Interviewer: The target is a cupin domain-containing protein from Actinomycetes.

Target sequence: MGDLFEESVNGSPAVNRFVDTIGFSFGVDARKSRLTPKSFDHLEVFLGVLEPYGSTGVEPYSHGDSEELLLVIDGEVEATVGDQTFHLSALDSLPYSSSKAHRVAESAGEQATVLWAIAPPSY

Starting binder: SELDALELSLEKQLEELNQQLMVVEMAKFEAGGEYEEEYDAMIADLEAQKKVVRAQWKAVRKLQKLQ

Here is the predicted structure of the unmutated complex.
């Protein structure tokens, strides 16, 4: 996507500057930015921004069969994994399998920022 | 309820508009600067449509709280 890939391909690490981070629209009133190059074979990390009551989508979804971690950077979200619902606030995290249906929604009426780490990449 | 059904319908419309936005945003990125003005106009139009639907969605959610 918005692409840190060239610097990583040259073998020199490069800083992702937050002010330069570009995301793509997804779900309901949300944006997602890839933080890891598409060429990584073992790790995939996304930054997500959910507007008030925004979400990953109307319905839960699944992808691949990976270990996934949701981390709340700021704000409050409700996460659904399978039949279970969890409330998370800043610095809380939730591990689950990406093969289980999951959904994340902002729950307090203020913008939330989250991170998804997925190993191996399955998105 | 009718209010719940309307809320869900508006949420689905927002999701569809976001999907359309993502498609245009990805096409703009892949185009590498070509047709920039055309992509920006498409994005602006979709954002304007989304703004209207979001206002309706928020209003319906507010009415739901009053029940």
């Amino acid at each position: 996507m918005g692409d840190l890939f060239e610097e990583s391909v040259n073998g020199s690490p490069a800083v992702n500057r937050f002010v330069d981070t570009i995301g793509f629209s997804f779900g309901v009133d949300a944006r997602k930015s890839r933080l890891t190059p598409k060429s990584f074979d073992h790790l995939e990390v996304f930054l997500g921004v959910l507007e008030p009551y925004g979400s990953t989508g109307v319905e839960p979804y699944s992808h691949g069969d990976s270990e996934e971690l949701l981390l709340v950077i700021d704000g409050e979200v409700e996460a659904t994994v399978g039949d279970q619902t969890f409330h998370l606030s800043a610095l809380d995290s939730l591990p689950y399998s990406s093969s289980k249906a999951h959904r994340v929604a902002e729950s307090a009426g203020e913008q939330a920022t989250v991170l998804w780490a997925i190993a191996p990449p399955s998105y | 309820s009718e209010l719940d059904a309307l809320e869900l319908s508006l949420e689905k419309q927002l999701e569809e508009l976001n999907q359309q936005l993502m498609v245009v945003e990805m096409a703009k990125f892949e185009a590498g600067g070509e047709y920039e003005e055309e992509y920006d106009a498409m994005i602006a139009d979709l954002e304007a449509q989304k703004k209207v639907v979001r206002a309706q969605w928020k209003a319906v959610r507010k009415l739901q709280k009053l029940q």

Designer: None of these binders has been made or tested; all structures and binding effects are predictions.

Interviewer: Is there any binding benefit from W57H, in the binder's second helix?

Designer: Yes, a predicted benefit, so it becomes the baseline. Tryptophan lies against target V28 and Y53, while the smaller histidine touches only Y53. Binder L14 gains contact with target D29, but binder E11 and K12 lose target V58, and E11 loses its salt bridge to target R103. A compact ring may fit better, though the contacts don't clearly explain the gain.

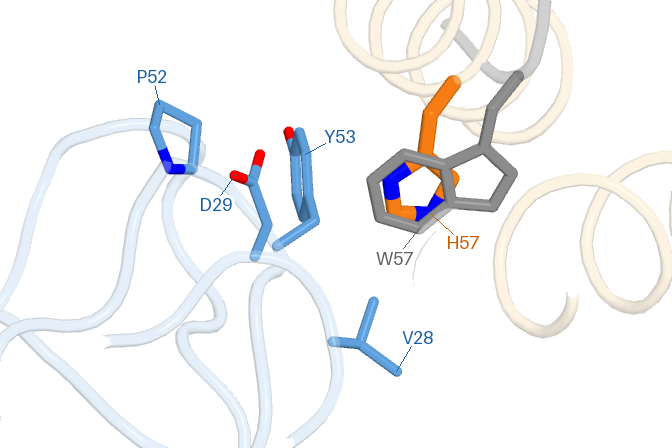
W57H near target V28, D29, P52 and Y53, with the old side chain gray, the new one orange and target residues blue. Only one of the repeated predictions is pictured each time, with dashes for its possible hydrogen bonds; a bond that most other predictions lack is treated as absent in the text.

Interviewer: Would you keep or drop a variant with E11T and E15L, in the first helix?

Designer: Drop it; predicted binding suffers badly. In the baseline, E11 touches target V28, and E15 hydrogen-bonds to the backbone of target V58. The variant has no reliable placement. Leucine's side chain cannot make that bond, a plausible cause, but the edits aren't separated.

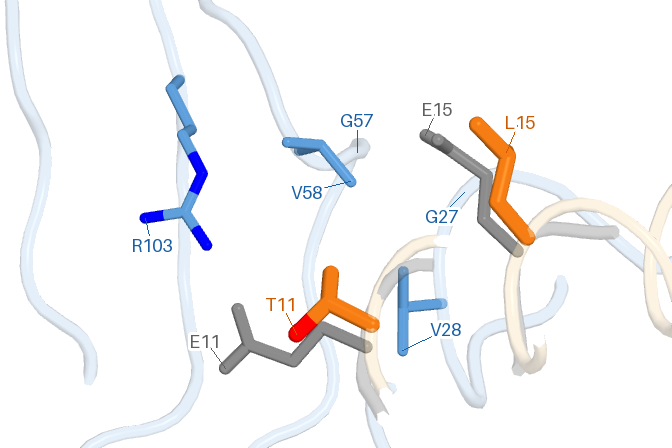
E11T and E15L near target G27, V28, V58 and R103.

Interviewer: What's the verdict on L14E?

Designer: Strongly detrimental, by prediction. L14, in the first helix, rests against target V28 and D29, and with glutamate there the binding position becomes uncertain. A negative charge probably sits poorly between a hydrophobic valine and an acidic aspartate.

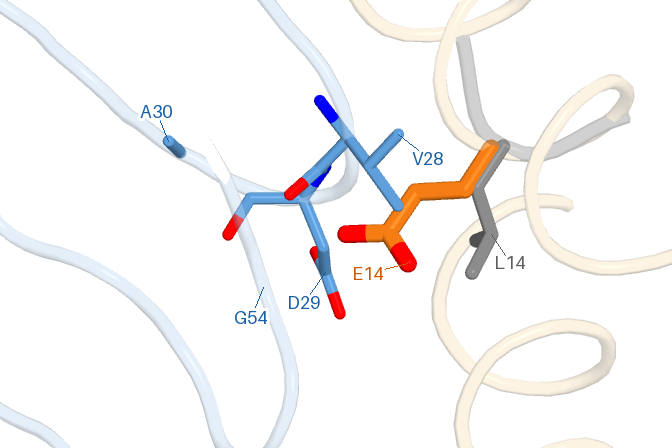
L14E, overlaid on the baseline pose, near target V28, D29 and A30.

Interviewer: Does L21V compromise binding relative to the baseline?

Designer: Yes, severely in the prediction. Both side chains touch target S25 from the first helix, and binder K58 even gains target Y53, so the contacts don't explain it. Valine is shorter and less favorable in helices, which may matter.

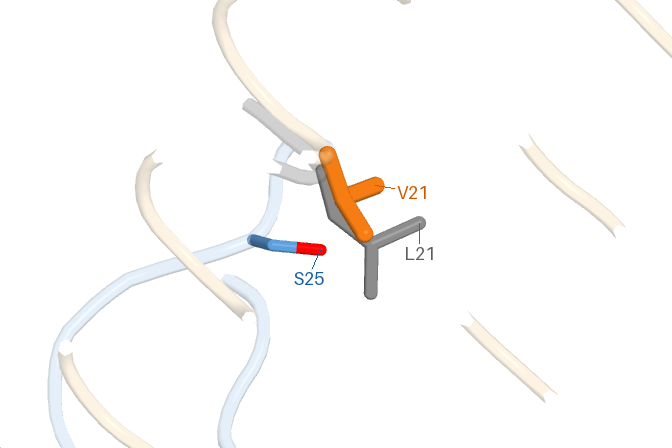
L21V beside target S25.

Interviewer: How does L14Q with L21Y rank against the baseline?

Designer: Far below it in predicted binding, with no dependable pose. Glutamine puts a polar group where leucine meets target V28 and D29, and tyrosine brings a bulky ring to the spot facing target S25. Either could be responsible.

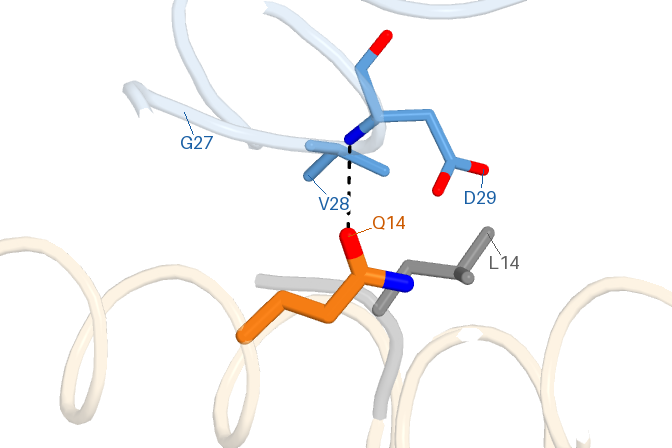
L14Q near target G27, V28 and D29.

Interviewer: Does binding gain anything from L21I with E25Q?

Designer: No, the pair is a large predicted liability. Isoleucine still touches target S25. Glutamine, further along the first helix, bonds to the backbone of target G23 and S25, but lacks glutamate's salt bridge to target R31 and its other bond to S25. Binder F29 also loses target F24, and new contacts from binder K58 and K65 don't compensate. The missing charge may hurt, but so may isoleucine, which branches near the backbone like valine.

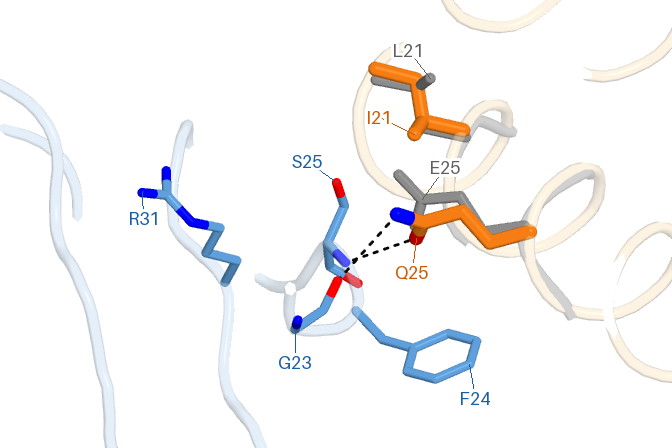
L21I and E25Q near target G23, F24, S25 and R31.

Interviewer: Keep or drop N18S with R54K?

Designer: Drop it; binding is expected to fall sharply. N18, midway along the first helix, hydrogen-bonds to the backbone of target F26, G27 and A30, and serine retains only the G27 bond. On the second helix, lysine preserves arginine's salt bridge to target D29. Binder E11, L14 and F29 also lose contacts. I suspect the shortened side chain at 18, though it isn't isolated.

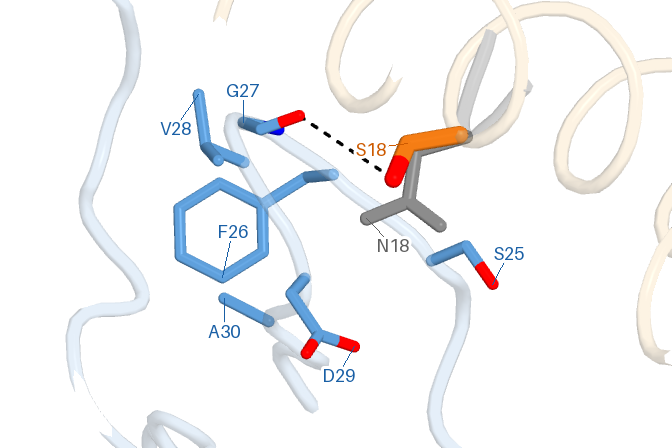
N18S near target S25, F26, G27 and A30.

Interviewer: And the verdict on N18F with F29M?

Designer: Highly detrimental in the model, which cannot place the binder with confidence. Phenylalanine has no way to reproduce asparagine's bonds to the target backbone, while methionine removes the ring that meets target F24. Both changes could contribute.

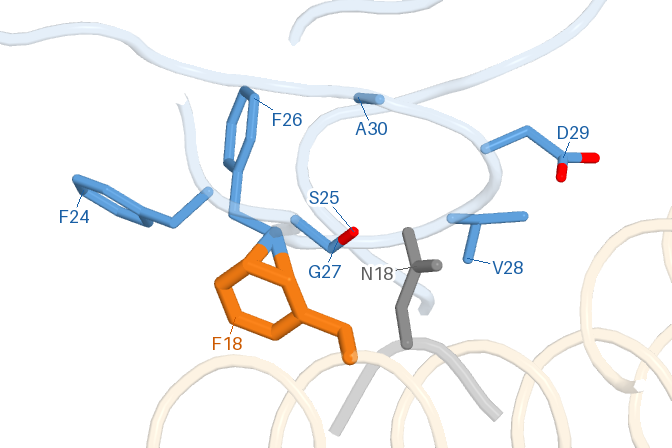
N18F near target S25, F26, G27 and A30.

Interviewer: Do L21A and K58R together compromise binding?

Designer: Yes, predicted binding is far weaker, and the pose is unresolved. Alanine removes most of the side chain facing target S25. Arginine keeps the positive charge of K58, which touches target P52 from the second helix. Given the valine result, the loss of leucine is the likelier cause.

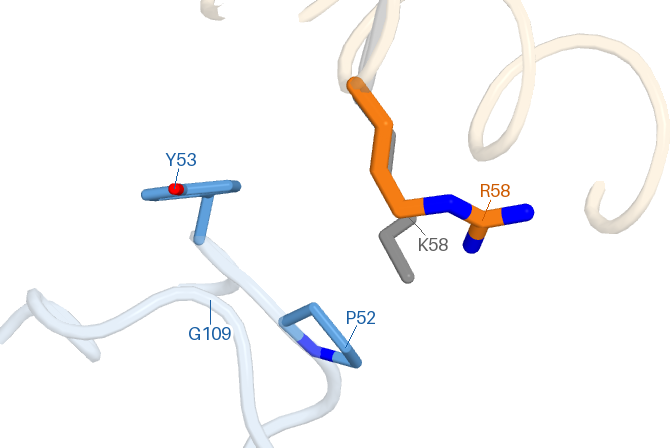
K58R, overlaid on the baseline pose, near target P52, Y53 and G109.

Interviewer: Where does E15S with K58R rank?

Designer: Far below the baseline in the predictions, again without a trustworthy pose. Serine may be too short to reach the backbone of target V58 as glutamate does. Arginine again replaces the lysine beside target P52, so its share of the loss remains open.

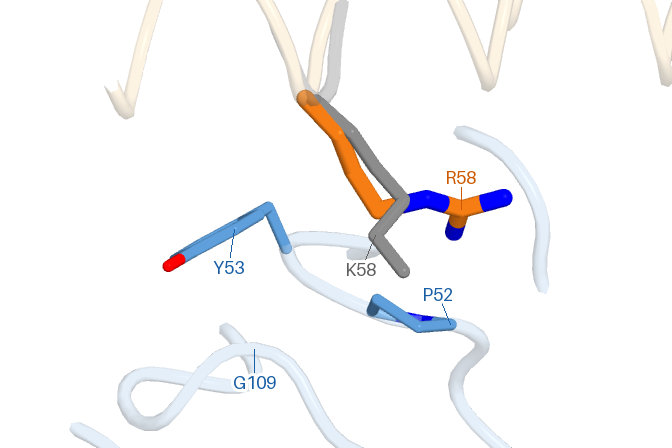
K58R, superposed on the baseline pose, beside target P52 and Y53.

Interviewer: Any benefit from L8M?

Designer: No predicted benefit, and no harm, so the baseline stays. L8, early in the first helix, only grazes target V58, and the longer methionine makes fuller contact. That extra touch at the interface's edge seems to matter little.

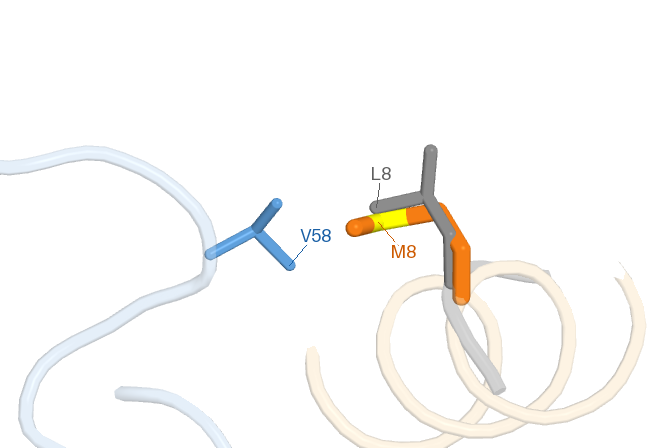
L8M beside target V58.

Interviewer: Would you keep E11M with K58R?

Designer: It could go either way; predicted binding hardly shifts, and the baseline stands. Methionine touches target V28 as glutamate does, and arginine retains target P52. Binder K12 gains target V58, while binder L14 and K50 lose their hold on target D29. Arginine looks tolerable here, which points toward L21A and E15S as the causes of those earlier losses.

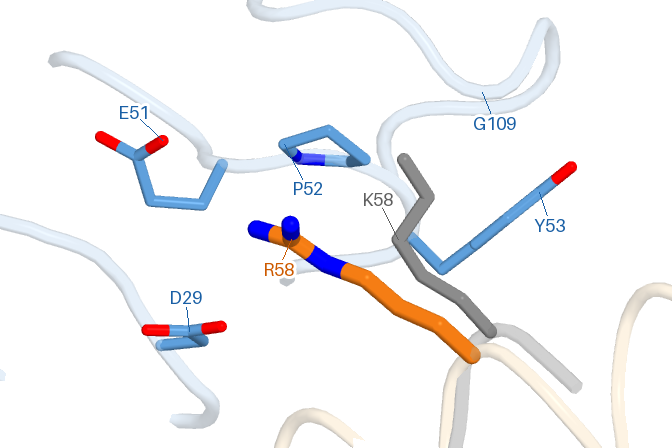
K58R near target D29, E51, P52 and Y53.

Interviewer: What's your verdict on E11M with M22F?

Designer: Beneficial, as computed, and both edits join W57H in the baseline. Methionine maintains the contact with target V28. At binder position 22, in the first helix, methionine only brushes target F24 and S25, whereas phenylalanine settles against F24. Since the previous variant with E11M is neutral, this aromatic pairing is the likelier source of the gain, but M22F never appears alone.

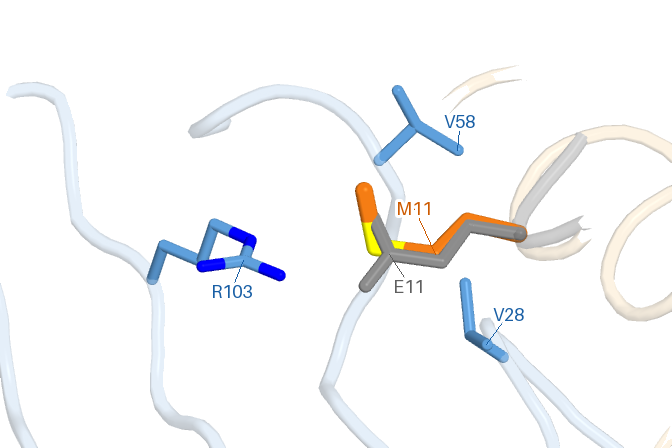
E11M near target V28, V58 and R103.

Interviewer: Does M26A compromise binding against this baseline?

Designer: No, it roughly matches it in the prediction, and M26 stays. Methionine lies against target F24, which alanine scarcely reaches. Binder F22, E25 and F29 also surround that ring, perhaps making this contact dispensable.

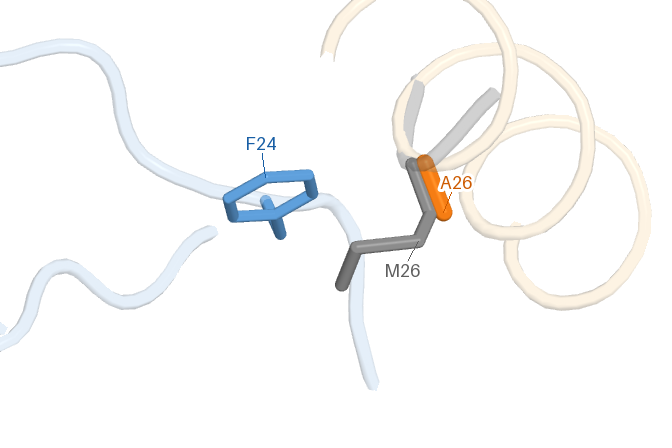
M26A beside target F24.

Interviewer: How would you rank L14Q with F22L?

Designer: Far below the baseline for expected binding, with no convincing placement. The pair removes both the leucine against target V28 and D29 and the ring against target F24. Every variant with a polar residue at 14 fares badly, which casts suspicion on L14Q without clearing F22L.

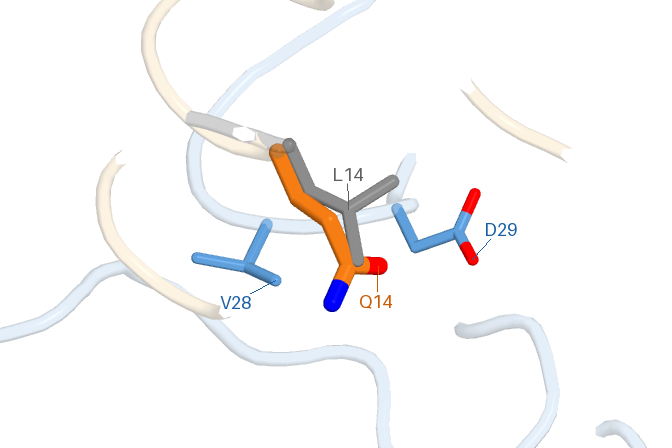
L14Q beside target V28 and D29.

Interviewer: Is there a benefit from M11Y with K58L?

Designer: None; it's a predicted liability. Tyrosine keeps target V28, adds V58, and hydrogen-bonds to S55 and the backbone of Y53. Leucine at 58 keeps target Y53 but gives up P52. Meanwhile binder L14, L21 and H57 lose target D29, S25 and Y53 respectively. The bulky tyrosine may shift the binder, or the lysine may be missed. Either way, new hydrogen bonds don't guarantee a better design.

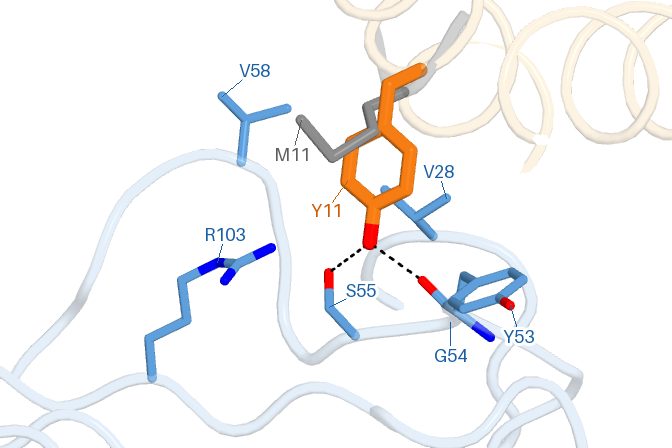
M11Y near target V28, Y53, S55 and V58.

Interviewer: Keep or drop R61K?

Designer: Either would do; modelled binding is about the same, so R61 remains. Both residues lie against target Y53 from late in the second helix. A long, positively charged side chain seems sufficient there.

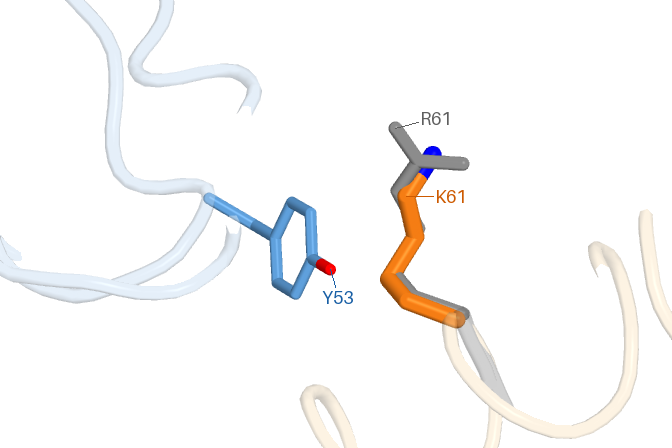
R61K beside target Y53.

Interviewer: What's the verdict on N18E with E25K?

Designer: Very detrimental in the prediction, leaving no credible pose. Glutamate cannot donate hydrogen bonds as asparagine does, and it brings negative charge near target D29. Lysine reverses the charge that pairs with target R31. Either could disrupt the interface.

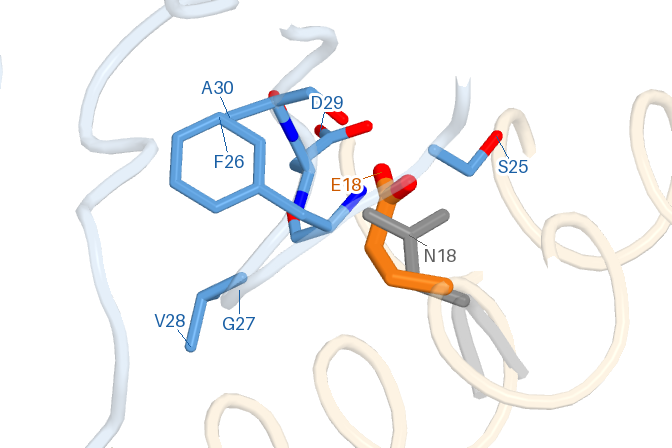
N18E, overlaid on the baseline pose, near target F26, G27, D29 and A30.

Interviewer: Which design comes out best overall?

Designer: The one carrying E11M, M22F and W57H. It is predicted to bind far better than the starting binder, with a confidently modelled interface.

Final binder: SELDALELSLMKQLEELNQQLFVVEMAKFEAGGEYEEEYDAMIADLEAQKKVVRAQHKAVRKLQKLQ

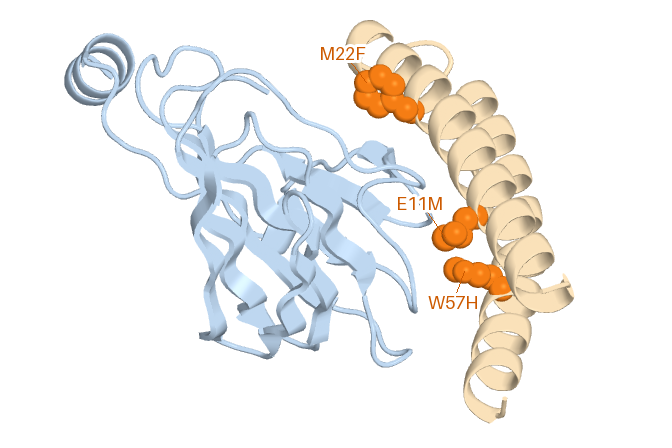
The final complex, with the target pale blue, the binder pale orange and side chains that differ from the start as orange spheres.

Interviewer: What does this target want from a binder?

Designer: The predictions favor a first helix that follows the target's strand and loop from F24 to R31. Leucine suits binder position 14, against target V28, and position 21, against target S25. Single edits support both.

They also favor binder N18 for bonding to the backbone of target F26, G27 and A30, binder E15 for the backbone of target V58, and binder E25 for target S25 and R31. That evidence comes from paired edits, so it is less certain. Methionine at 11 and phenylalanine at 22 help together, with binder F22 and F29 flanking target F24.

On the second helix, histidine is favored over tryptophan at 57, beside target Y53. Binder K50 and R54 supply positive charge to target D29, while K58, R61 and K65 line target Y53. Positions 8, 26 and 61 tolerate the replacements tried.

The predictions argue against polar residues at 14, departures from leucine at 21, and giving up the hydrogen bonds or charges at 15, 18 and 25. They also caution against adding contacts at the edge at the expense of those already in place.